# Designing a minibinder for Streptomyces EspC

The target was EspC, an excreted type VII (ESX) virulence factor from Streptomyces. The sequence used may be only one domain of it.

Target sequence: MAANVSITYQDVEECAAAMKSSNANVLTPAKDAAKDALNTAVTTALVMPETSRAIEDKFNEIYDQLTLLCEAVDSFADQFIQIKDGMEDFDHQYAENIRNPK

The starting binder had 91 residues in three helices: DEKEFLESLADLAKSSLKKITKLLKKYKKNSKDGKPVKKLIKALLALNVAINDVFPALLLFIDISKDNPDFDSDDIIEKAKKRIKKIKKKI

Predicted structure:
């Protein structure tokens, strides 16, 4: 439905909001629900065979990677919102926030 | 580069979820009470769908950032890589 809209700072703001919403309402709940389901299965049904431990270890790696993905998405969105909010100030205050050097 | 990093991260997660799901389906067949295992399988499938829902928006955002030279996505990706490395190994 945005087929007639070229990429502008307004389009960037809408995309950033959509990414943050997908992060908060889709990816994060699914990630946490899967972790809760894993904990239940490991403690009540899978009891400690080697397979259960391997599944748990592999899932925890994925969970940590997805947490970093969520944080990267939010950081991209926040950085781009900062660019949009400061669009008329090309004084270098803007560039320093974008670089986020630490 | 940052597009390739994020594609690799998403692909690795989806591939690993598929492997875990396949193992759980085999284990469930050998179990007397498969309800918790079935719930876990459903949650892993939903997580795979959620990754697919988020990934296209992220790629669009990266394409937009390439058109804005003041946007520094490399620092964000580098911080994510460092966190992954720190978490990844530790017995």

The site ran along the target's helices, roughly from C15 to I83, and included the loop at L46, V47 and M48. However believable they seem, all structures and binding effects here were computed, not measured.

## Round 1: P36L, A50E, F71I

Against the target, P36L, A50E and F71I together made for a worse predicted binder. Binder P36 had rested on target A41 and A45, binder A50 on target V26 and L27, and binder F71 on target Q79, F80 and I83. The variant could not be placed reliably. A charge beside V26 and L27 may have been costly, but no swap was isolated.

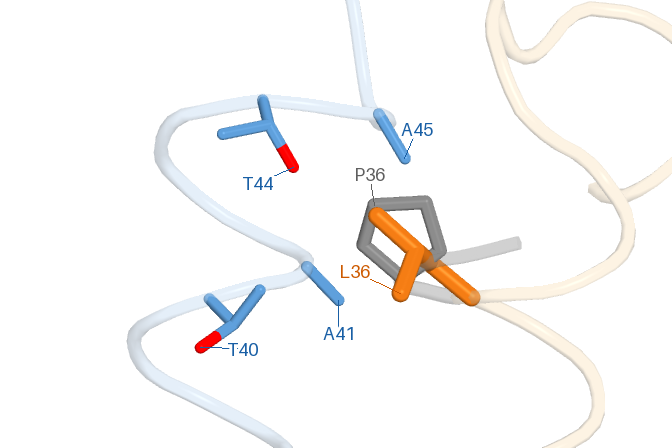
P36L near target T40, A41, T44 and A45, with the old side chain gray, the new one orange and target residues blue. In every panel, a dashed line is a polar contact in that particular model; the description keeps to bonds found in a majority of the models.

## Round 2: S16V, I20W, V37Q

The S16V, I20W and V37Q form was predicted to perform worse than the working design. The original residues had met target I62, K58 and F59, and L46, respectively. No dependable pose emerged, perhaps because tryptophan crowded the interface or glutamine suited the nonpolar L46 poorly.

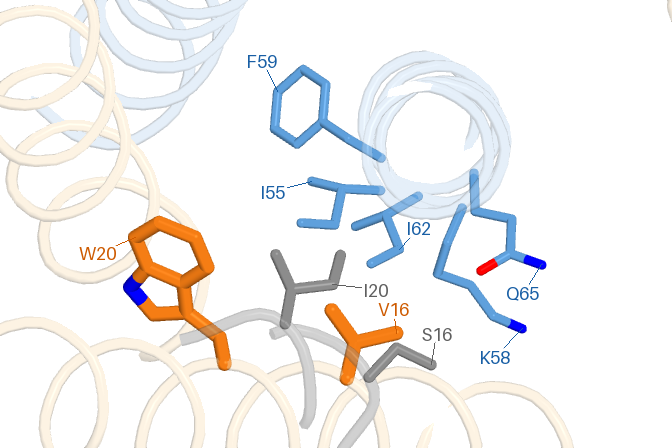
I20W and S16V laid onto the earlier pose, near target K58, F59 and I62.

## Round 3: F61P, I87L

For predicted binding, F61P with I87L was largely inconsequential. In helix 2, proline kept target M19 and F80, gave up A16 and F76, and reached C15. In helix 3, binder residue 87 traded a faint contact with target D64 for one with E71. The ring at 61 appeared dispensable, though the swaps were not kept.

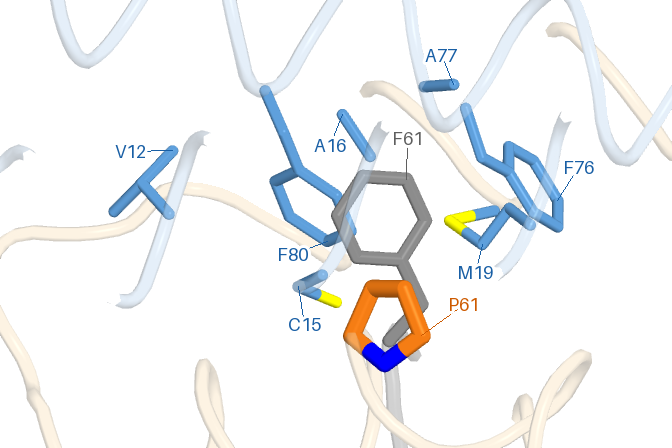
F61P near target C15, A16, M19, F76 and F80.

## Round 4: P36A, D72E

Following P36A and D72E, modelled binding was about the same. Alanine held target A41 but lost A45, and the binder's loop residue 72 stopped brushing target Q79. The pose shifted, moving binder F71 from target F80 to M87. The starting design stayed in place.

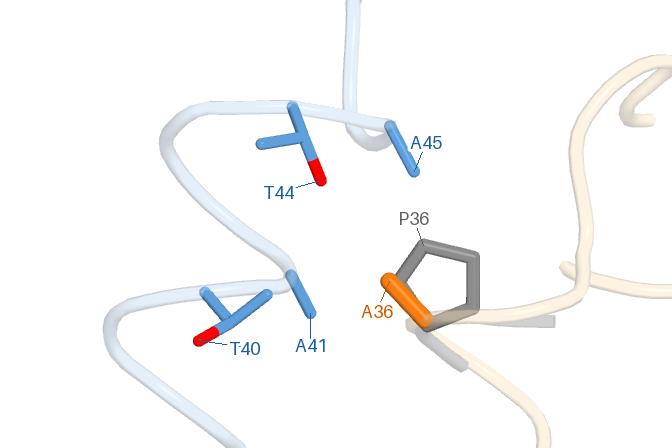
P36A near target A41 and A45.

## Round 5: A50Y, I64W, S73Y

A50Y, I64W and S73Y in the binder were expected to lower affinity. The smaller originals had sat against target V26 and L27, I7 and F80, and F76, respectively. The new rings may not have fitted, but the pose was too uncertain to tell.

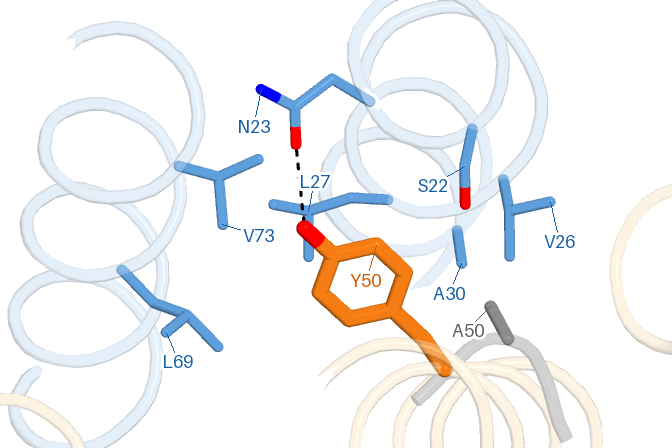
A50Y near target V26, L27 and A30.

## Round 6: P36I

Against the target, P36I made for a better predicted binder. Near the start of helix 2, isoleucine kept proline's contacts with target A41 and A45 and added T40, while binder D33 settled against A45. The branched nonpolar side chain probably covered these small residues more fully. This became the working design.

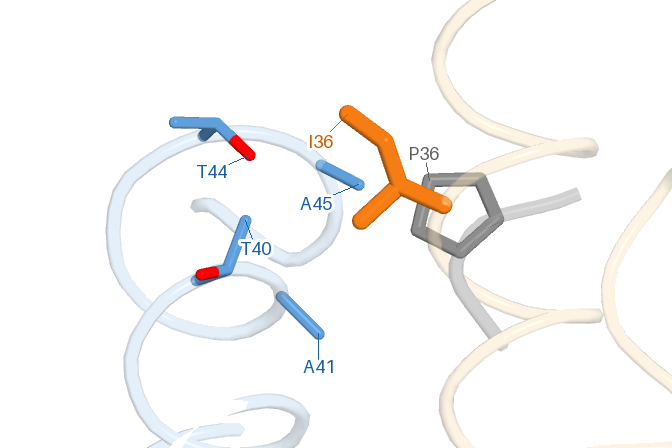
P36I near target T40, A41, T44 and A45.

## Round 7: L40K, I64V

The L40K and I64V form performed far worse than the working design in the predictions, with no credible pose. Binder L40 had nestled among target A37, L38 and A41, and binder I64 had touched target I7. Lysine's charge seemed the likelier problem, since that nonpolar patch offered it no partner.

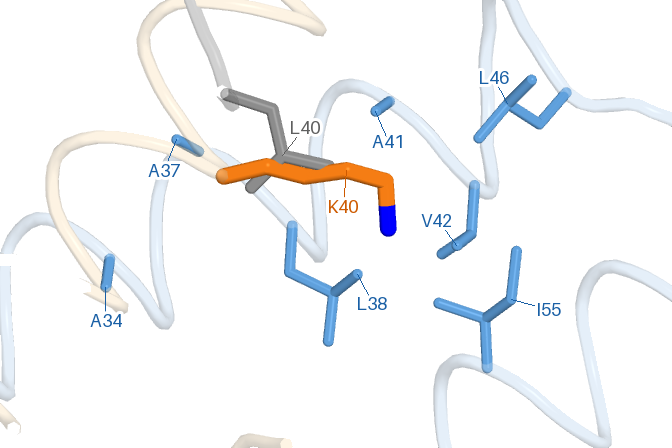
L40K laid onto the earlier pose, near target A37, L38 and A41.

## Round 8: L6K, L47V

For predicted binding, L6K with L47V was harmful. Binder L6 had only grazed target L69, whereas binder L47, midway along helix 2, had spanned target A30, K31, A34 and L66. Valine may have been too short to bridge them, though no trustworthy pose was available to check.

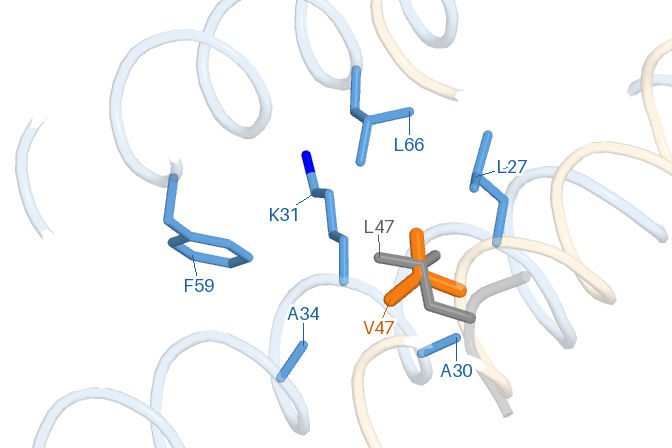
L47V near target A30, K31, A34 and L66.

## Round 9: L47F, N68W, F71Y

Following L47F, N68W and F71Y, computed binding was greatly reduced and the pose became unreliable. In the binder's loop, N68 had made no lasting contact, and F71 had lain on target V12 and F80. Larger and smaller replacements for binder L47 had now both featured in losses, hinting at a shape requirement.

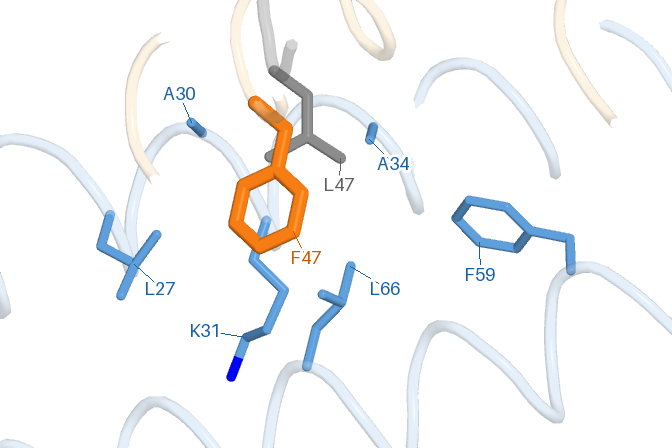
L47F near target A30, K31, A34 and L66.

## Round 10: L40V

L40V alone was expected to lower affinity sharply, and it left no convincing pose. Valine is nonpolar, but it is shorter than leucine and less comfortable in a helix. With round 7, this suggested that target A37, L38 and A41 needed leucine's reach and shape as well as its lack of charge.

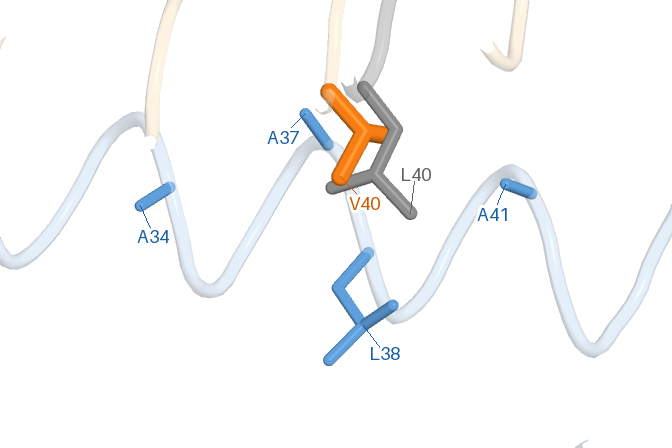
L40V near target A34, A37, L38 and A41.

## Round 11: A57Y

Against the target, A57Y made for a worse predicted binder. In helix 2, alanine had just skimmed target C15 and M19. Tyrosine pressed against target A18, M19 and S22, and binder L58 gained target L69. These added contacts did not explain the loss.

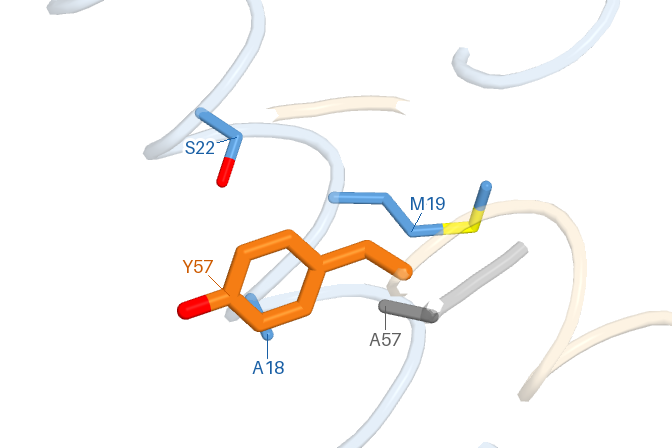
A57Y near target A18, M19 and S22.

## Round 12: D33S, F61M, D70G

The D33S, F61M and D70G form was modelled as performing worse than the working design, without a settled pose. Binder D33 had touched target A45, binder F61 had covered target C15, A16 and F76, and binder D70 had no stable partner. Since round 3 tolerated proline at 61, losing the ring was an incomplete explanation.

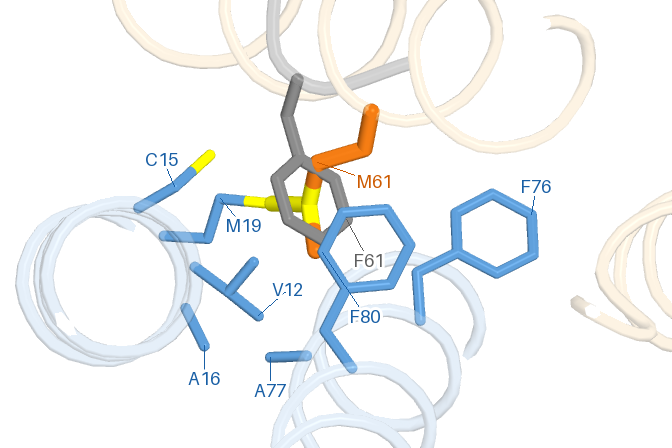
F61M near target C15, A16 and F76.

## Round 13: L60R, F71I, I91N

For predicted binding, L60R, F71I and I91N were jointly beneficial, and all were carried forward. Isoleucine in the binder's loop kept target F80, left V12, and took up F76 and I83, while binder S65 also reached F80. Binder positions 60 and 91 made no steady contact before or after. The hydrophobic fit at 71 plausibly helped, but F71I was never tested alone and had been part of round 1's loss.

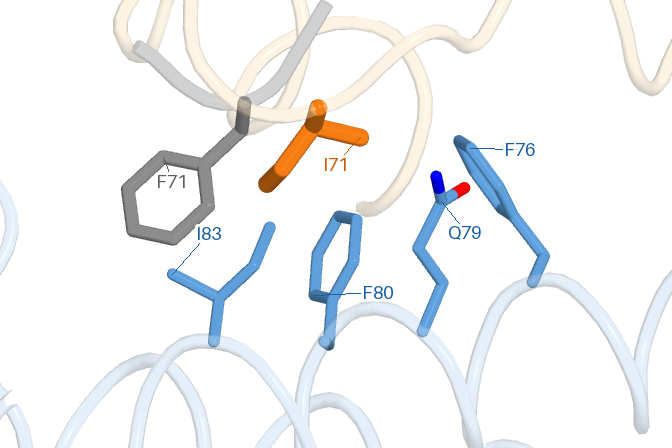
F71I near target F76, Q79, F80 and I83, with the old binder laid onto the new pose.

## Round 14: S16E, I20E, I36M

Following S16E, I20E and I36M, predicted binding was reduced. Binder residue 16 stayed on target I62, but residue 20 left target K58 and F59 for I55. Methionine at 36 retained only target T40, losing A41 and A45. Binder Y27 also lost a hydrogen bond to the backbone of target A45. Charges against nonpolar residues and thinner coverage at 36 could both have contributed.

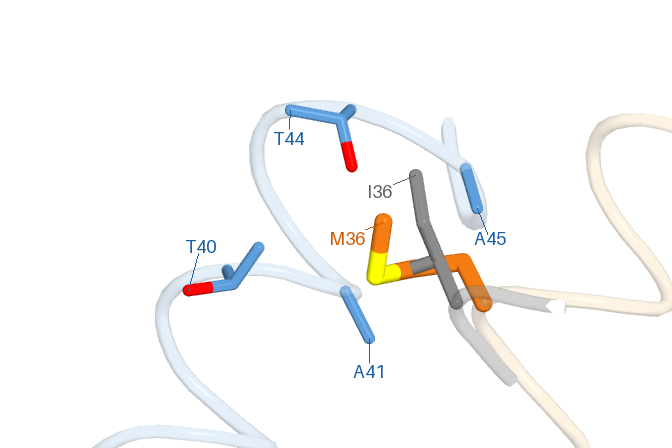
I36M near target T40, A41, T44 and A45.

## Round 15: V37Y, L47I, I87K

V37Y, L47I and I87K in the binder were expected to lower affinity considerably. The originals had contacted target L46; A30, K31 and L66; and D64 and L68, respectively. The variant's placement was uncertain. Even leucine's isomer at 47 accompanied a loss, although the other swaps could have been responsible.

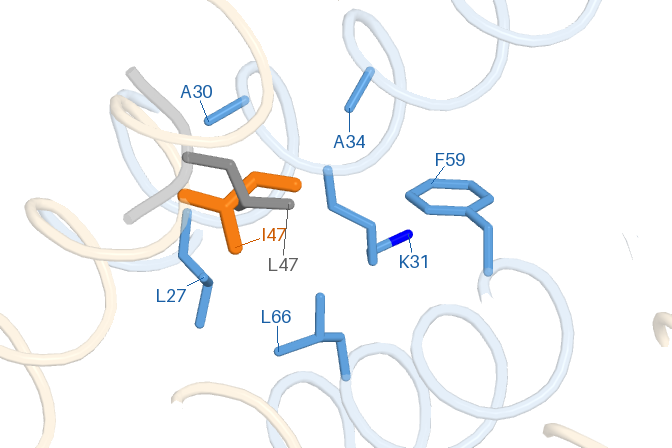
L47I near target A30, K31, A34 and L66.

## Round 16: Y27L, A57P, K90A

Against the target, Y27L, A57P and K90A made for a better predicted binder, which became the working design. At binder position 27 in helix 1, leucine kept target L46 but gave up M48 and the hydrogen bond to A45. Binder residue 57 went from packing against target M19 to lightly touching A18, M19 and S22, and residue 90 remained free of steady contacts.

The pose shifted. Binder K32 formed a backbone-to-backbone hydrogen bond with target A45, and binder L24 took up target L46, while binder D33, V37 and S65 lost contacts. This reseating against the target's loop may explain the gain.

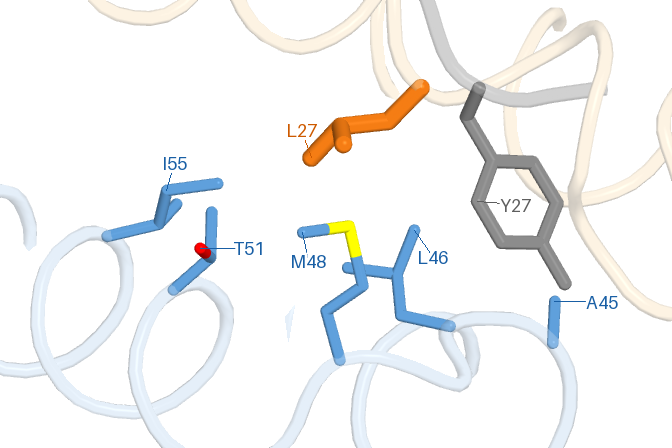
Y27L near target A45, L46 and M48.

## Round 17: I36M, A43Y, L44G

The I36M, A43Y and L44G form was predicted to perform much worse than the working design and could not be positioned with confidence. All three lay in helix 2, where I36 had covered target T40, A41 and A45, A43 had faced target A34, and L44 had met target F59. Tyrosine may have crowded A34, while glycine removed a packing side chain and probably weakened the helix.

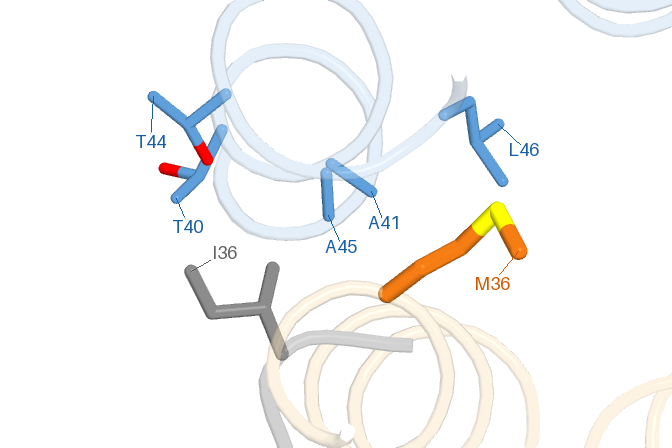
I36M laid onto the earlier pose, near target T40, A41 and A45.

## Round 18: L12Y, D53E

For predicted binding, L12Y with D53E was beneficial, and both were kept. In helix 1, leucine had scarcely reached target Q65, whereas tyrosine lay against target E61 and hydrogen-bonded to K58 and E61. Binder residue 53 stayed on target V26. Tyrosine's hydroxyl suited this charged patch and was the likelier, though unproven, source of the gain.

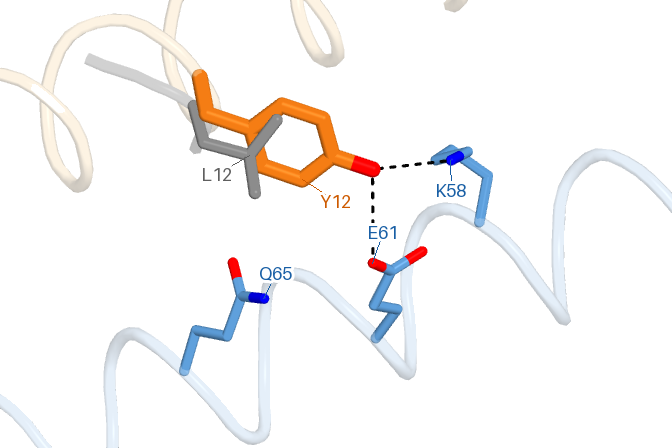
L12Y near target K58, E61 and Q65.

## The final design

The best design came from round 18 and carried L12Y, Y27L, P36I, D53E, A57P, L60R, F71I, K90A and I91N. It was predicted to bind far better than the start, with a confidently modelled interface.

Final sequence: DEKEFLESLADYAKSSLKKITKLLKKLKKNSKDGKIVKKLIKALLALNVAINEVFPPLLRFIDISKDNPDIDSDDIIEKAKKRIKKIKKAN

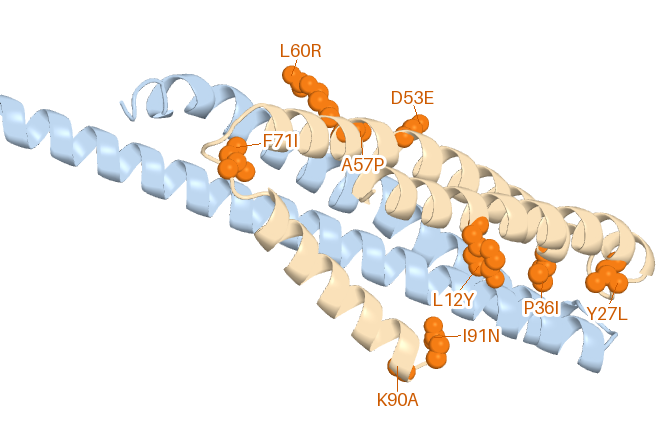
The final complex, with the target pale blue, the binder pale orange and side chains that differ from the start as orange spheres.

## What this target wants

The predictions favored a long nonpolar face centered on binder helix 2. The clearest preferences were isoleucine at 36, over target T40, A41 and A45, and leucine at 40, against target A37, L38 and A41. Evidence from combined swaps also supported leucine at 47, small residues at 43 and 50, and hydrophobic ones at 20 and 44 against target F59.

Around that core, the favored designs placed binder L24 and L27 on target L46, and binder I71 on target F80 and I83. Their hydrogen bonds joined binder Y12 to target K58 and E61, and the backbone of binder K32 to that of target A45.

The predictions argued against shortening binder L40 or putting tyrosine at 57. Less directly, they discouraged charges facing nonpolar patches, bulky rings in place of small interface residues, and glycine within helix 2.